# Nanobody substitutions against a DUF2282 domain-containing protein

The surface this nanobody covers is a patchwork of strands, loops and a little helix in the C-terminal half of its target, a DUF2282 domain-containing protein from Pseudomonadota. All structures and outcomes here are model predictions, untested by experiment.

Target: MKSFSAGAFAIIGCFLTMAASTQVNAGDCIKNQDGNVVCGKGQCATDQYGKVLCAKEGGGAMRDQHGDVKCGVGYCATDDLGQLKCSAKAGGGAATDSNGKVKCLGGCQNARQQLCEAAR

Starting nanobody: QVQLAETGGGLVQPGGARTLSCAASESILPKSDVGWYRQAPGKPRELVAEIFIDGSAEYGDSLKGRFTISRDNAANTVNLQMNNLAPEDTALYYCNADYFLGDDSEYYWGQGTQVTVSS

A model of the two together, with the target as the first chain:
């Protein structure tokens, strides 16, 4: 039966193993106002009322200057006007330069409340 | 040089309504996220409303559903409809355009238009 002598099957297995290793998520867990731990698939942050909101996988979450959590497709940073800018790419980084302007991998988007999910 | 201009401010009675309009001297608004901000004396500037390139909108929590932001790309304007105005809405109202240019963007600010709600 069959070894089929097929190194090709072994190669396919190796590729699947590599794909599985990319599923290690940068999810987040934090303690809510009741002392319970809640988790999300992306970064989490707590709003001014103690509610935890989380981004989707690969996304950032930050509390804005008004105490609301907003989320991005990718990770976020705050500009010198207090605006949250996020990478347009999941897992993409963002950083604020010395002039207070945010630079993002794959372009910037403004953070949106709509991109947040409730923590679980 | 791109210029933003706000119109529609002025004196309003409590409970009244106003529409503010933000216009650009060039056709940049269809490629911009556009926000309305306000600043009252002695207070920090706050976001009132933002409309994104894809047409979705978000609002500051303090507005209690009284304000609506909309985009008219044919007119190259972004409008803020304000209803049920109260004295605490008295402020200088600015528009801002965040015009996307690949991996970067350019900010443009208007000079502001004063809305005063008399008590």
């Amino acid at each position: 039966m069959k070894s089929f002598s097929a190194g090709a099957f072994a190669i396919i297995g190796c590729f699947l193993t590599m794909a599985a290793s990319t599923q290690v998520n940068a999810g987040d867990c934090i303690k809510n106002q009741d002392g319970n731990v809640v988790c999300g698939k992306g970064q989490c942050a707590t709003d001014q009322y103690g509610k935890v909101l989380c981004a989707k996988e690969g996304g950032g979450a930050m509390r804005d200057q008004h105490g609301d959590v907003k989320c991005g497709v990718g990770y976020c940073a705050t500009d010198d006007l207090g605006q949250l800018k996020c990478s347009a790419k999941a897992g993409g980084g963002a950083a604020t330069d010395s002039n207070g302007k945010v630079k993002c991998l794959g372009g910037c988007q403004n953070a949106r409340q709509q991109l947040c999910e409730a923590a679980r | 040089q791109v210029q933003l201009a706000e119109t529609g401010g002025g004196l309003v009675q409590p409970g009244g309504a106003r529409t503010l309009s933000c216009a650009a001297s060039e056709s940049i608004l269809p490629k911009s996220d556009v926000g309305w901000y306000r600043q009252a004396p002695g207070k920090p500037r706050e976001l009132v409303a933002e409309i994104f390139i894809d047409g979705s909108a978000e609002y500051g929590d303090s507005l209690k559903g009284r304000f609506t932001i909309s985009r008219d790309n044919a007119a190259n304007t972004v409008n803020l409809q304000m209803n049920n105005l109260a004295p605490e809405d008295t402020a200088l109202y600015y528009c801002n355009a965040d015009y996307f240019l690949g991996d970067d963007s350019e900010y443009y600010w208007g000079q502001g238009t004063q809305v005063t709600v008399s008590s």

Numbering is sequential along each chain and follows no antibody scheme. Each trial makes substitutions in the reference, meaning the best design so far. The first reference is the starting nanobody, which has no reliable modelled position on the target.

## Trial 1: S56M and D103I

Q: What happens when CDR2's S56 becomes methionine and CDR3's D103 becomes isoleucine?

A: Predicted binding is weaker, and the reference stays. Both substitutions replace polar groups with hydrophobic ones, but neither design docks convincingly, so no contacts explain the result.

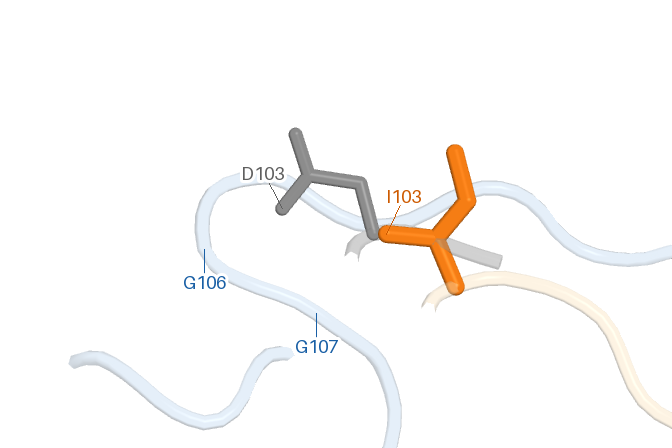
D103I near target G106 and G107, with the old side chain gray, the new one orange and target residues blue. Each close-up shows one of several predicted models, with close polar atoms joined by dashes; some don't hold up in repeat predictions, and the text doesn't count them.

## Trial 2: A57R

Q: How does arginine fare in place of A57 in CDR2?

A: It weakens predicted binding and is dropped. The long, positive side chain leaves the placement uncertain, so its partners cannot be identified.

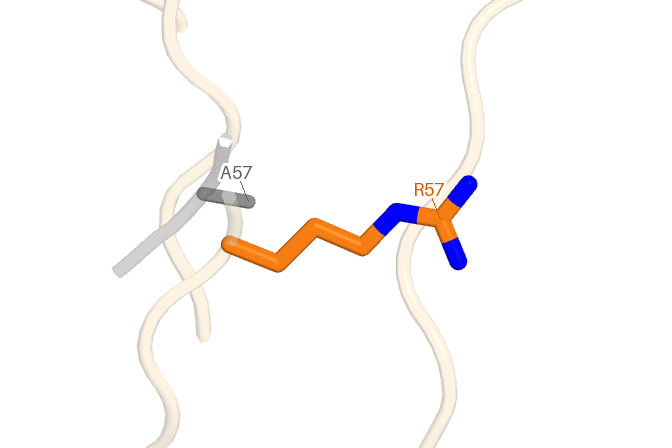
A57R, with no target residue close enough to be drawn.

## Trial 3: F52L and S105H

Q: What about leucine for CDR2's F52, with histidine for CDR3's S105?

A: The pair gives weaker predicted binding and is set aside. One loop loses an aromatic ring and the other gains one, but without a dependable pose the cause is unclear.

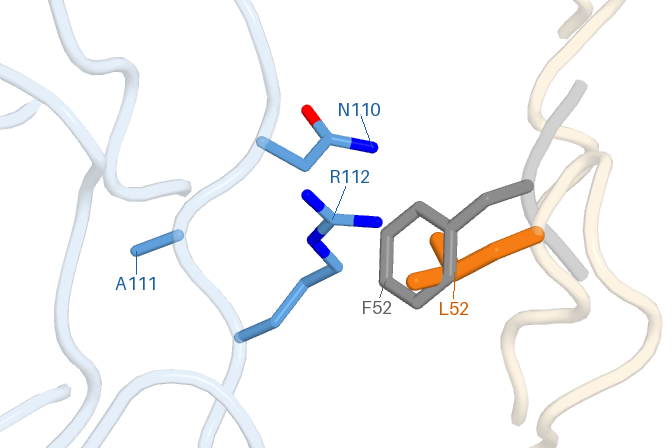
F52L near target N110, A111 and R112.

## Trial 4: D103W and D104Q

Q: What follows from replacing two neighboring CDR3 aspartates with tryptophan and glutamine?

A: Predicted binding weakens, leaving the reference unchanged. The loop sheds two negative charges and gains bulk, with no trustworthy interface to show which matters.

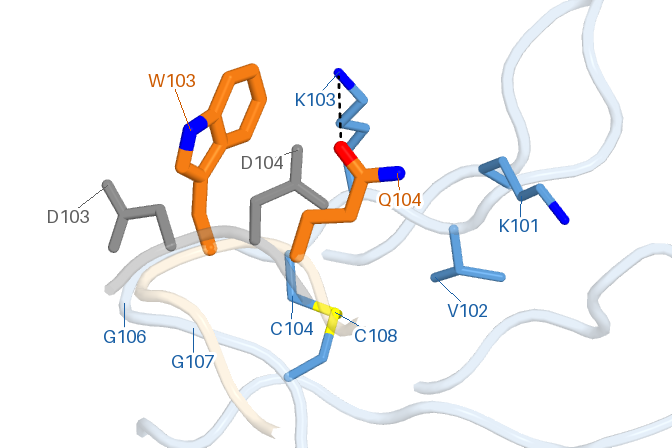
D103W and D104Q near target K101 to C104 and G106 to C108.

## Trial 5: A57Y and E58Q

Q: How does CDR2 respond to tyrosine at 57 and glutamine at 58?

A: Binding is predicted to be weaker, so neither is kept. With a ring added and a charge removed, the nanobody still finds no definite position, and the loss goes unexplained.

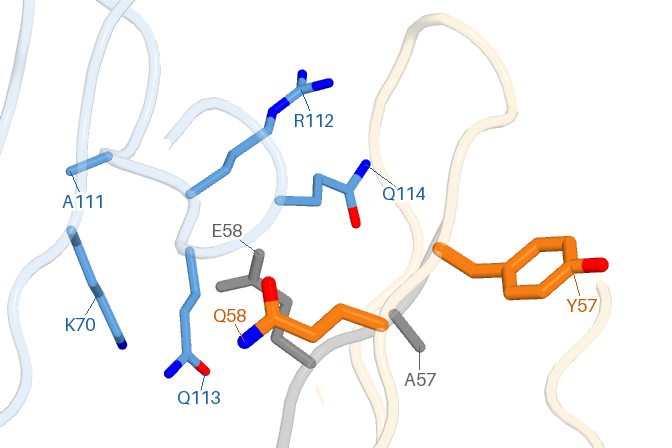
A57Y and E58Q near target K70 and A111 to Q114.

## Trial 6: S56A and Y107T

Q: What comes of smaller side chains at 56 in CDR2 and 107 in CDR3?

A: Predicted binding is stronger, and this becomes the reference. A credible pose emerges, with binder T107 resting against target L81 and binder A56 just grazing target R112 and Q114. Threonine may fit where tyrosine was too bulky, although the trial does not separate the two substitutions.

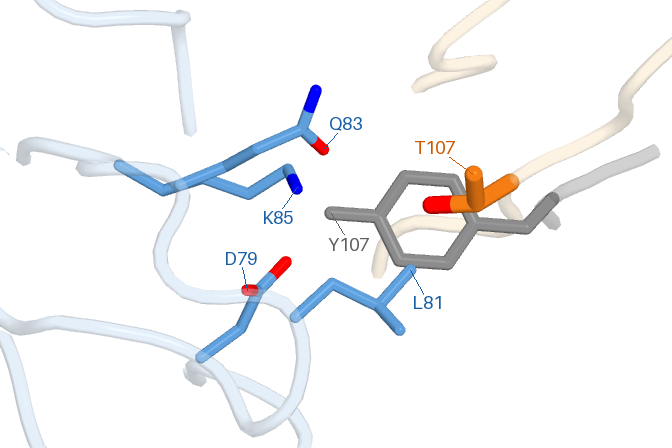
Y107T near target D79, L81, Q83 and K85.

## Trial 7: G102P, D103L and T107S

Q: What do proline, leucine and serine do together in CDR3?

A: Predicted binding is essentially unchanged, and the reference stands. Binder G102 only brushed target G107 and C108, whereas P102 makes a backbone hydrogen bond with G107. Binder L103 keeps the backbone pairing with target C104 but loses aspartate's packing there and its hydrogen bonds to the G106 and G107 backbone.

Binder S107 gives up target L81 and merely skims Q83, while binder S105 gains a backbone hydrogen bond to target K101. The gains and losses may cancel.

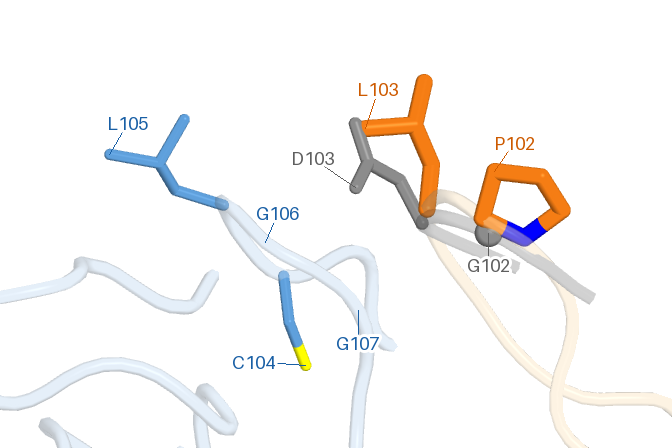
G102P and D103L near target C104 to G107.

## Trial 8: D54W and S105L

Q: What is the effect of tryptophan at 54 in CDR2 and leucine at 105 in CDR3?

A: Predicted binding is far weaker, and both are discarded. Binder D54 formed a salt bridge with target R112, and binder S105 lay against target K85. The variant no longer docks reliably. Larger, nonpolar side chains plausibly suit these positive partners poorly.

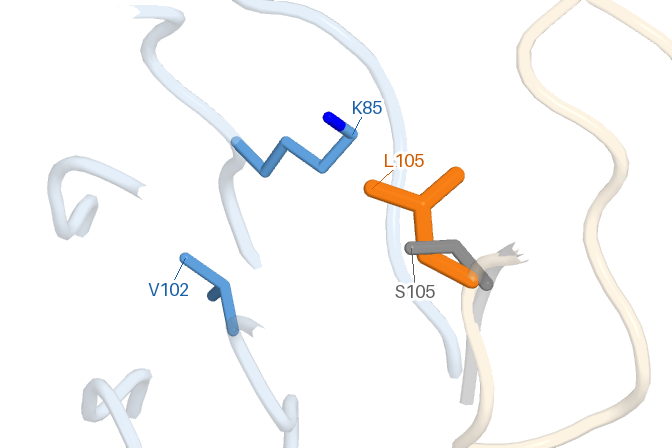
S105L near target K85 and V102, with the variant laid onto the reference's pose.

## Trial 9: A57T, E58D and D98S

Q: How do threonine and aspartate in CDR2 combine with serine at 98 in CDR3?

A: They make predicted binding much stronger, and all three enter the reference. Binder T57 keeps alanine's backbone hydrogen bond to target Q114. Like glutamate, binder D58 packs against target Q113 and Q114 and bonds to their backbone. It loses contact with R112 but adds a hydrogen bond to Q114, so the shorter acid may fit this helix better.

Binder S98 retains the hydrogen bond to target N110, giving up aspartate's packing and its salt bridge with target K85. That lysine now bonds to binder S105, and framework Y37 and R45 settle against target H66.

The binder also loses hydrogen bonds from Y37 to target Q83 and from D103 to target G106, while its D61 escapes the like charge of target D68. No single substitution can take the credit.

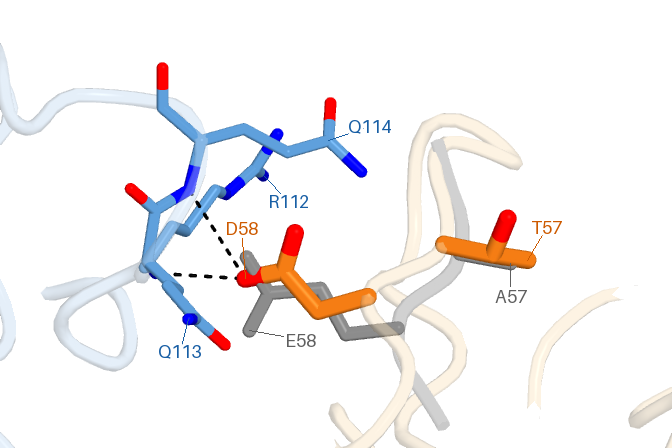
A57T and E58D near target R112, Q113 and Q114.

## Trial 10: D54W and D103W

Q: What if tryptophan replaces an aspartate in both CDR2 and CDR3?

A: Much weaker binding is predicted, and the reference holds. Binder D54 paired with target R112, while binder D103 lay along target C104 and bonded to the backbone of C104 and G107. The pose becomes uncertain. Tryptophan cannot supply a salt bridge, which may explain why both D54W variants suffer, though neither isolates it.

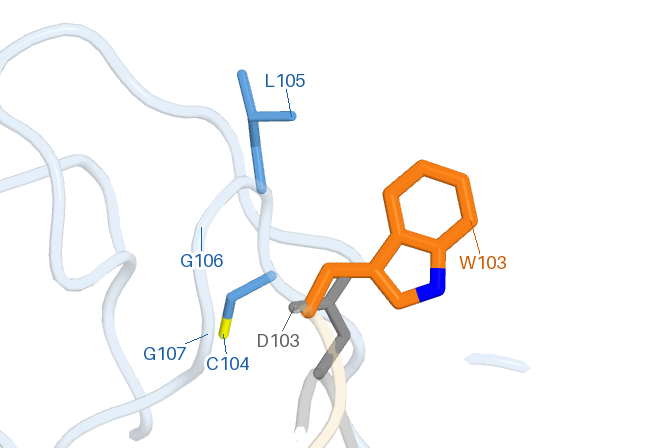
D103W near target C104 to G107.

## Trial 11: E50D, D54Y and D58S

Q: What happens when three CDR2 acids become aspartate, tyrosine and serine?

A: Predicted binding weakens sharply, so none is kept. Binder E50 and D54 made salt bridges with target K70 and R112, and binder D58 held target Q113 and Q114. No convincing pose remains. Removing two negative charges from this loop is a likelier cause than shortening one acid.

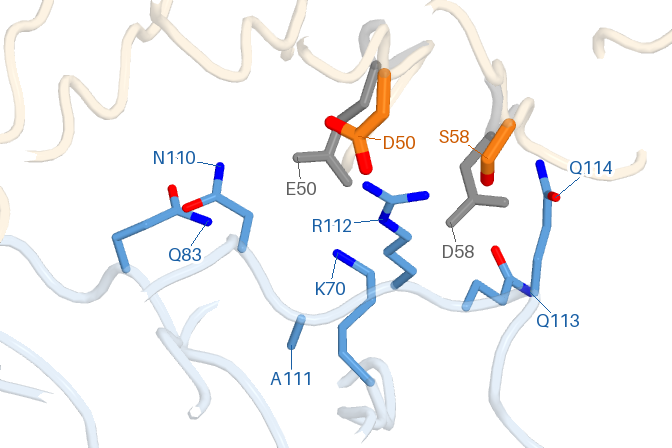
E50D and D58S near target K70, Q83 and N110 to Q114, with the variant laid onto the reference's pose.

## Trial 12: D33Y and S98T

Q: How do tyrosine at 33 in CDR1 and threonine at 98 in CDR3 fare?

A: The variant is far weaker in predicted binding and is dropped. Binder D33 packed against target N110 and bonded to its backbone, and binder S98 also hydrogen-bonded to N110. Enlarging both may crowd this shared partner, but the new placement is too uncertain to tell.

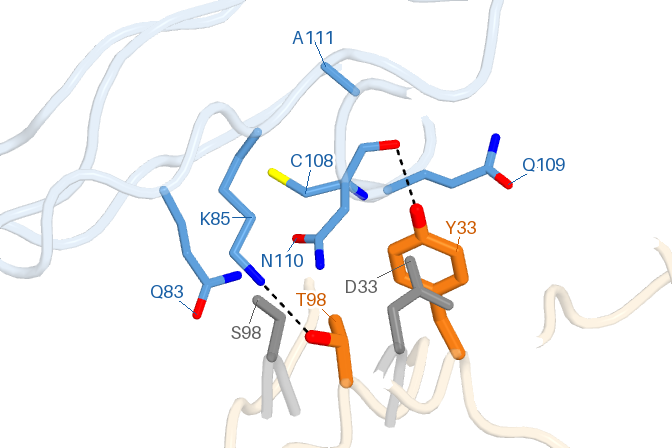
D33Y and S98T near target Q83, K85 and C108 to A111.

## Trial 13: T107R

Q: What does arginine alone do at 107 in CDR3?

A: It yields weaker predicted binding, so threonine stays. Binder T107 hydrogen-bonded to target D79 and K85 and touched L81 and Q83. Arginine keeps L81 and reaches target D80 for a salt bridge and N99 for a hydrogen bond to its backbone, but it sits near positive K101.

Binder S98 gains a bond to target K85. However, the framework packing against target H66 and binder D58's bond to the Q114 backbone disappear, and binder D61 again approaches target D68. The new salt bridge apparently cannot offset these costs.

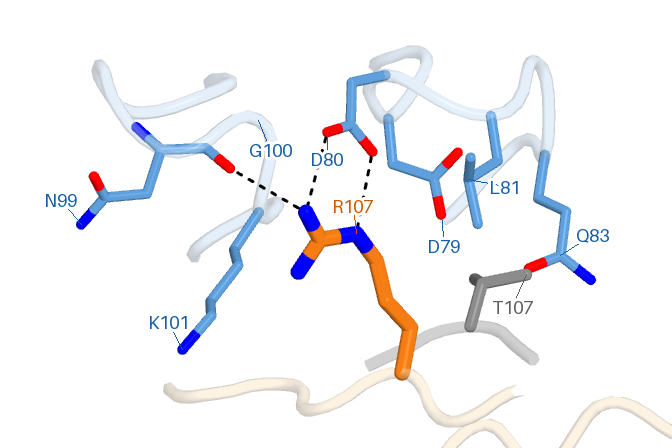
T107R near target D79, D80, L81, Q83 and N99 to K101.

## Trial 14: F100Q

Q: What results when CDR3's F100 becomes glutamine?

A: Predicted binding strengthens, and Q100 joins the reference. The phenylalanine lay against target K85, C108, Q109 and N110. Glutamine packs only against C108 but hydrogen-bonds to N110, suggesting that this largely polar patch favors an amide over a ring.

Binder D103 regains its bond to the target G106 backbone, while binder S105 and E106 lose hydrogen bonds to target V102 and K85, respectively.

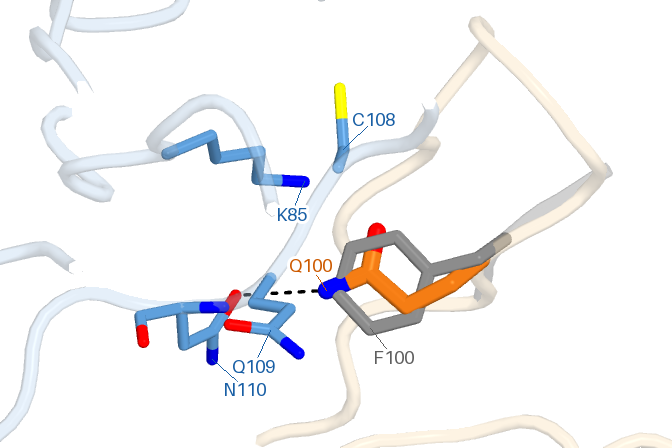
F100Q near target K85, C108, Q109 and N110.

## Trial 15: D33Y, G102Y and D103E

Q: What about tyrosines at 33 in CDR1 and 102 in CDR3, plus glutamate at 103?

A: Predicted binding becomes far weaker, and the reference is retained. Binder G102 and D103 paired backbone to backbone with target C108 and C104, and D103 also bonded to G106 and G107. In the variant's different pose, neither replacement keeps a lasting contact.

Binder Y33 packs against target Q109 and N110 and bonds to N110, though without aspartate's bond to its backbone. The larger CDR3 residues may prevent the close approach that backbone pairing needs.

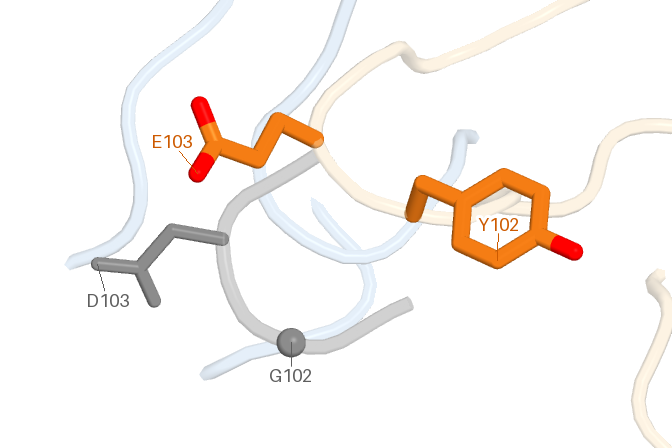
G102Y and D103E, with the old binder laid onto the new pose and no target residue close enough to be drawn.

## Trial 16: E50D and A56S

Q: How does CDR2 fare with aspartate at 50 and serine restored at 56?

A: Stronger binding is predicted, and both are kept. Binder E50, which in this reference hydrogen-bonds to target N110, gives way to an aspartate that forms a salt bridge with target K70. Binder A56 scarcely reached target R112, whereas serine's hydroxyl offers a polar group, and S56 bonds to R112 and Q114.

Either could contribute. E50D's presence here suggests that trial 11's loss came from the accompanying substitutions.

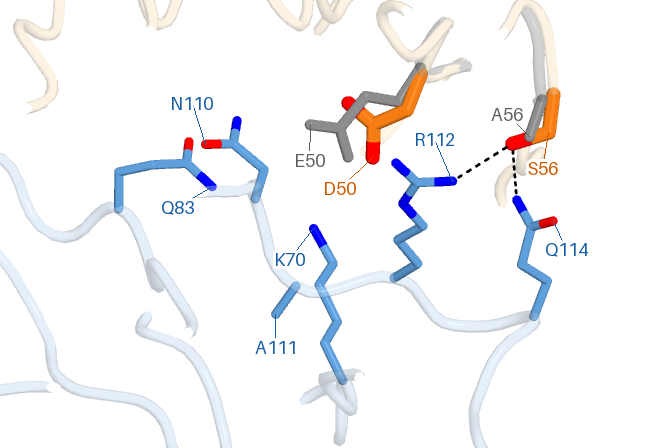
E50D and A56S near target K70, Q83, N110, A111, R112 and Q114.

## What this target wants

The best design comes from trial 16: QVQLAETGGGLVQPGGARTLSCAASESILPKSDVGWYRQAPGKPRELVADIFIDGSTDYGDSLKGRFTISRDNAANTVNLQMNNLAPEDTALYYCNASYQLGDDSETYWGQGTQVTVSS

It differs from the start by E50D, A57T, E58D, D98S, F100Q and Y107T. Its modelled interface is confident, and its predicted binding is far stronger.

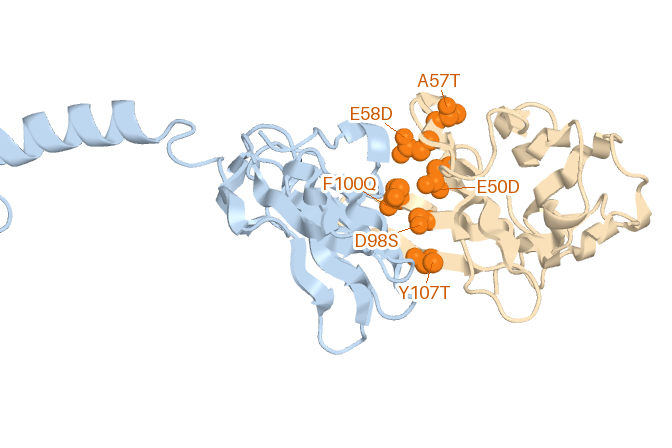
The final complex, with the target pale blue, the binder pale orange and side chains that differ from the start as orange spheres.

The predictions favor acids facing the target's positive charges: binder D50, D54, D104 and E106 pair with target K70, R112, K103 and K101, respectively. They also favor compact polar partners, with binder D33, S98 and Q100 around target N110 and binder S56, T57 and D58 along target R112 to Q114.

In CDR3, G102 and D103 pair with the target backbone, though proline and leucine are tolerated there alongside T107S. Small hydroxyl-bearing residues at 105 and 107 suit target K85, with T107 also reaching target D79. Packing comes from binder F52 against target R112, Y37 and R45 against target H66, and T107 and W109 against target L81.

The predictions disfavor arginine at 107 and phenylalanine at 100. Aromatic residues at 33, 54, 102 and 103 also look best avoided, although each was tried only alongside other substitutions.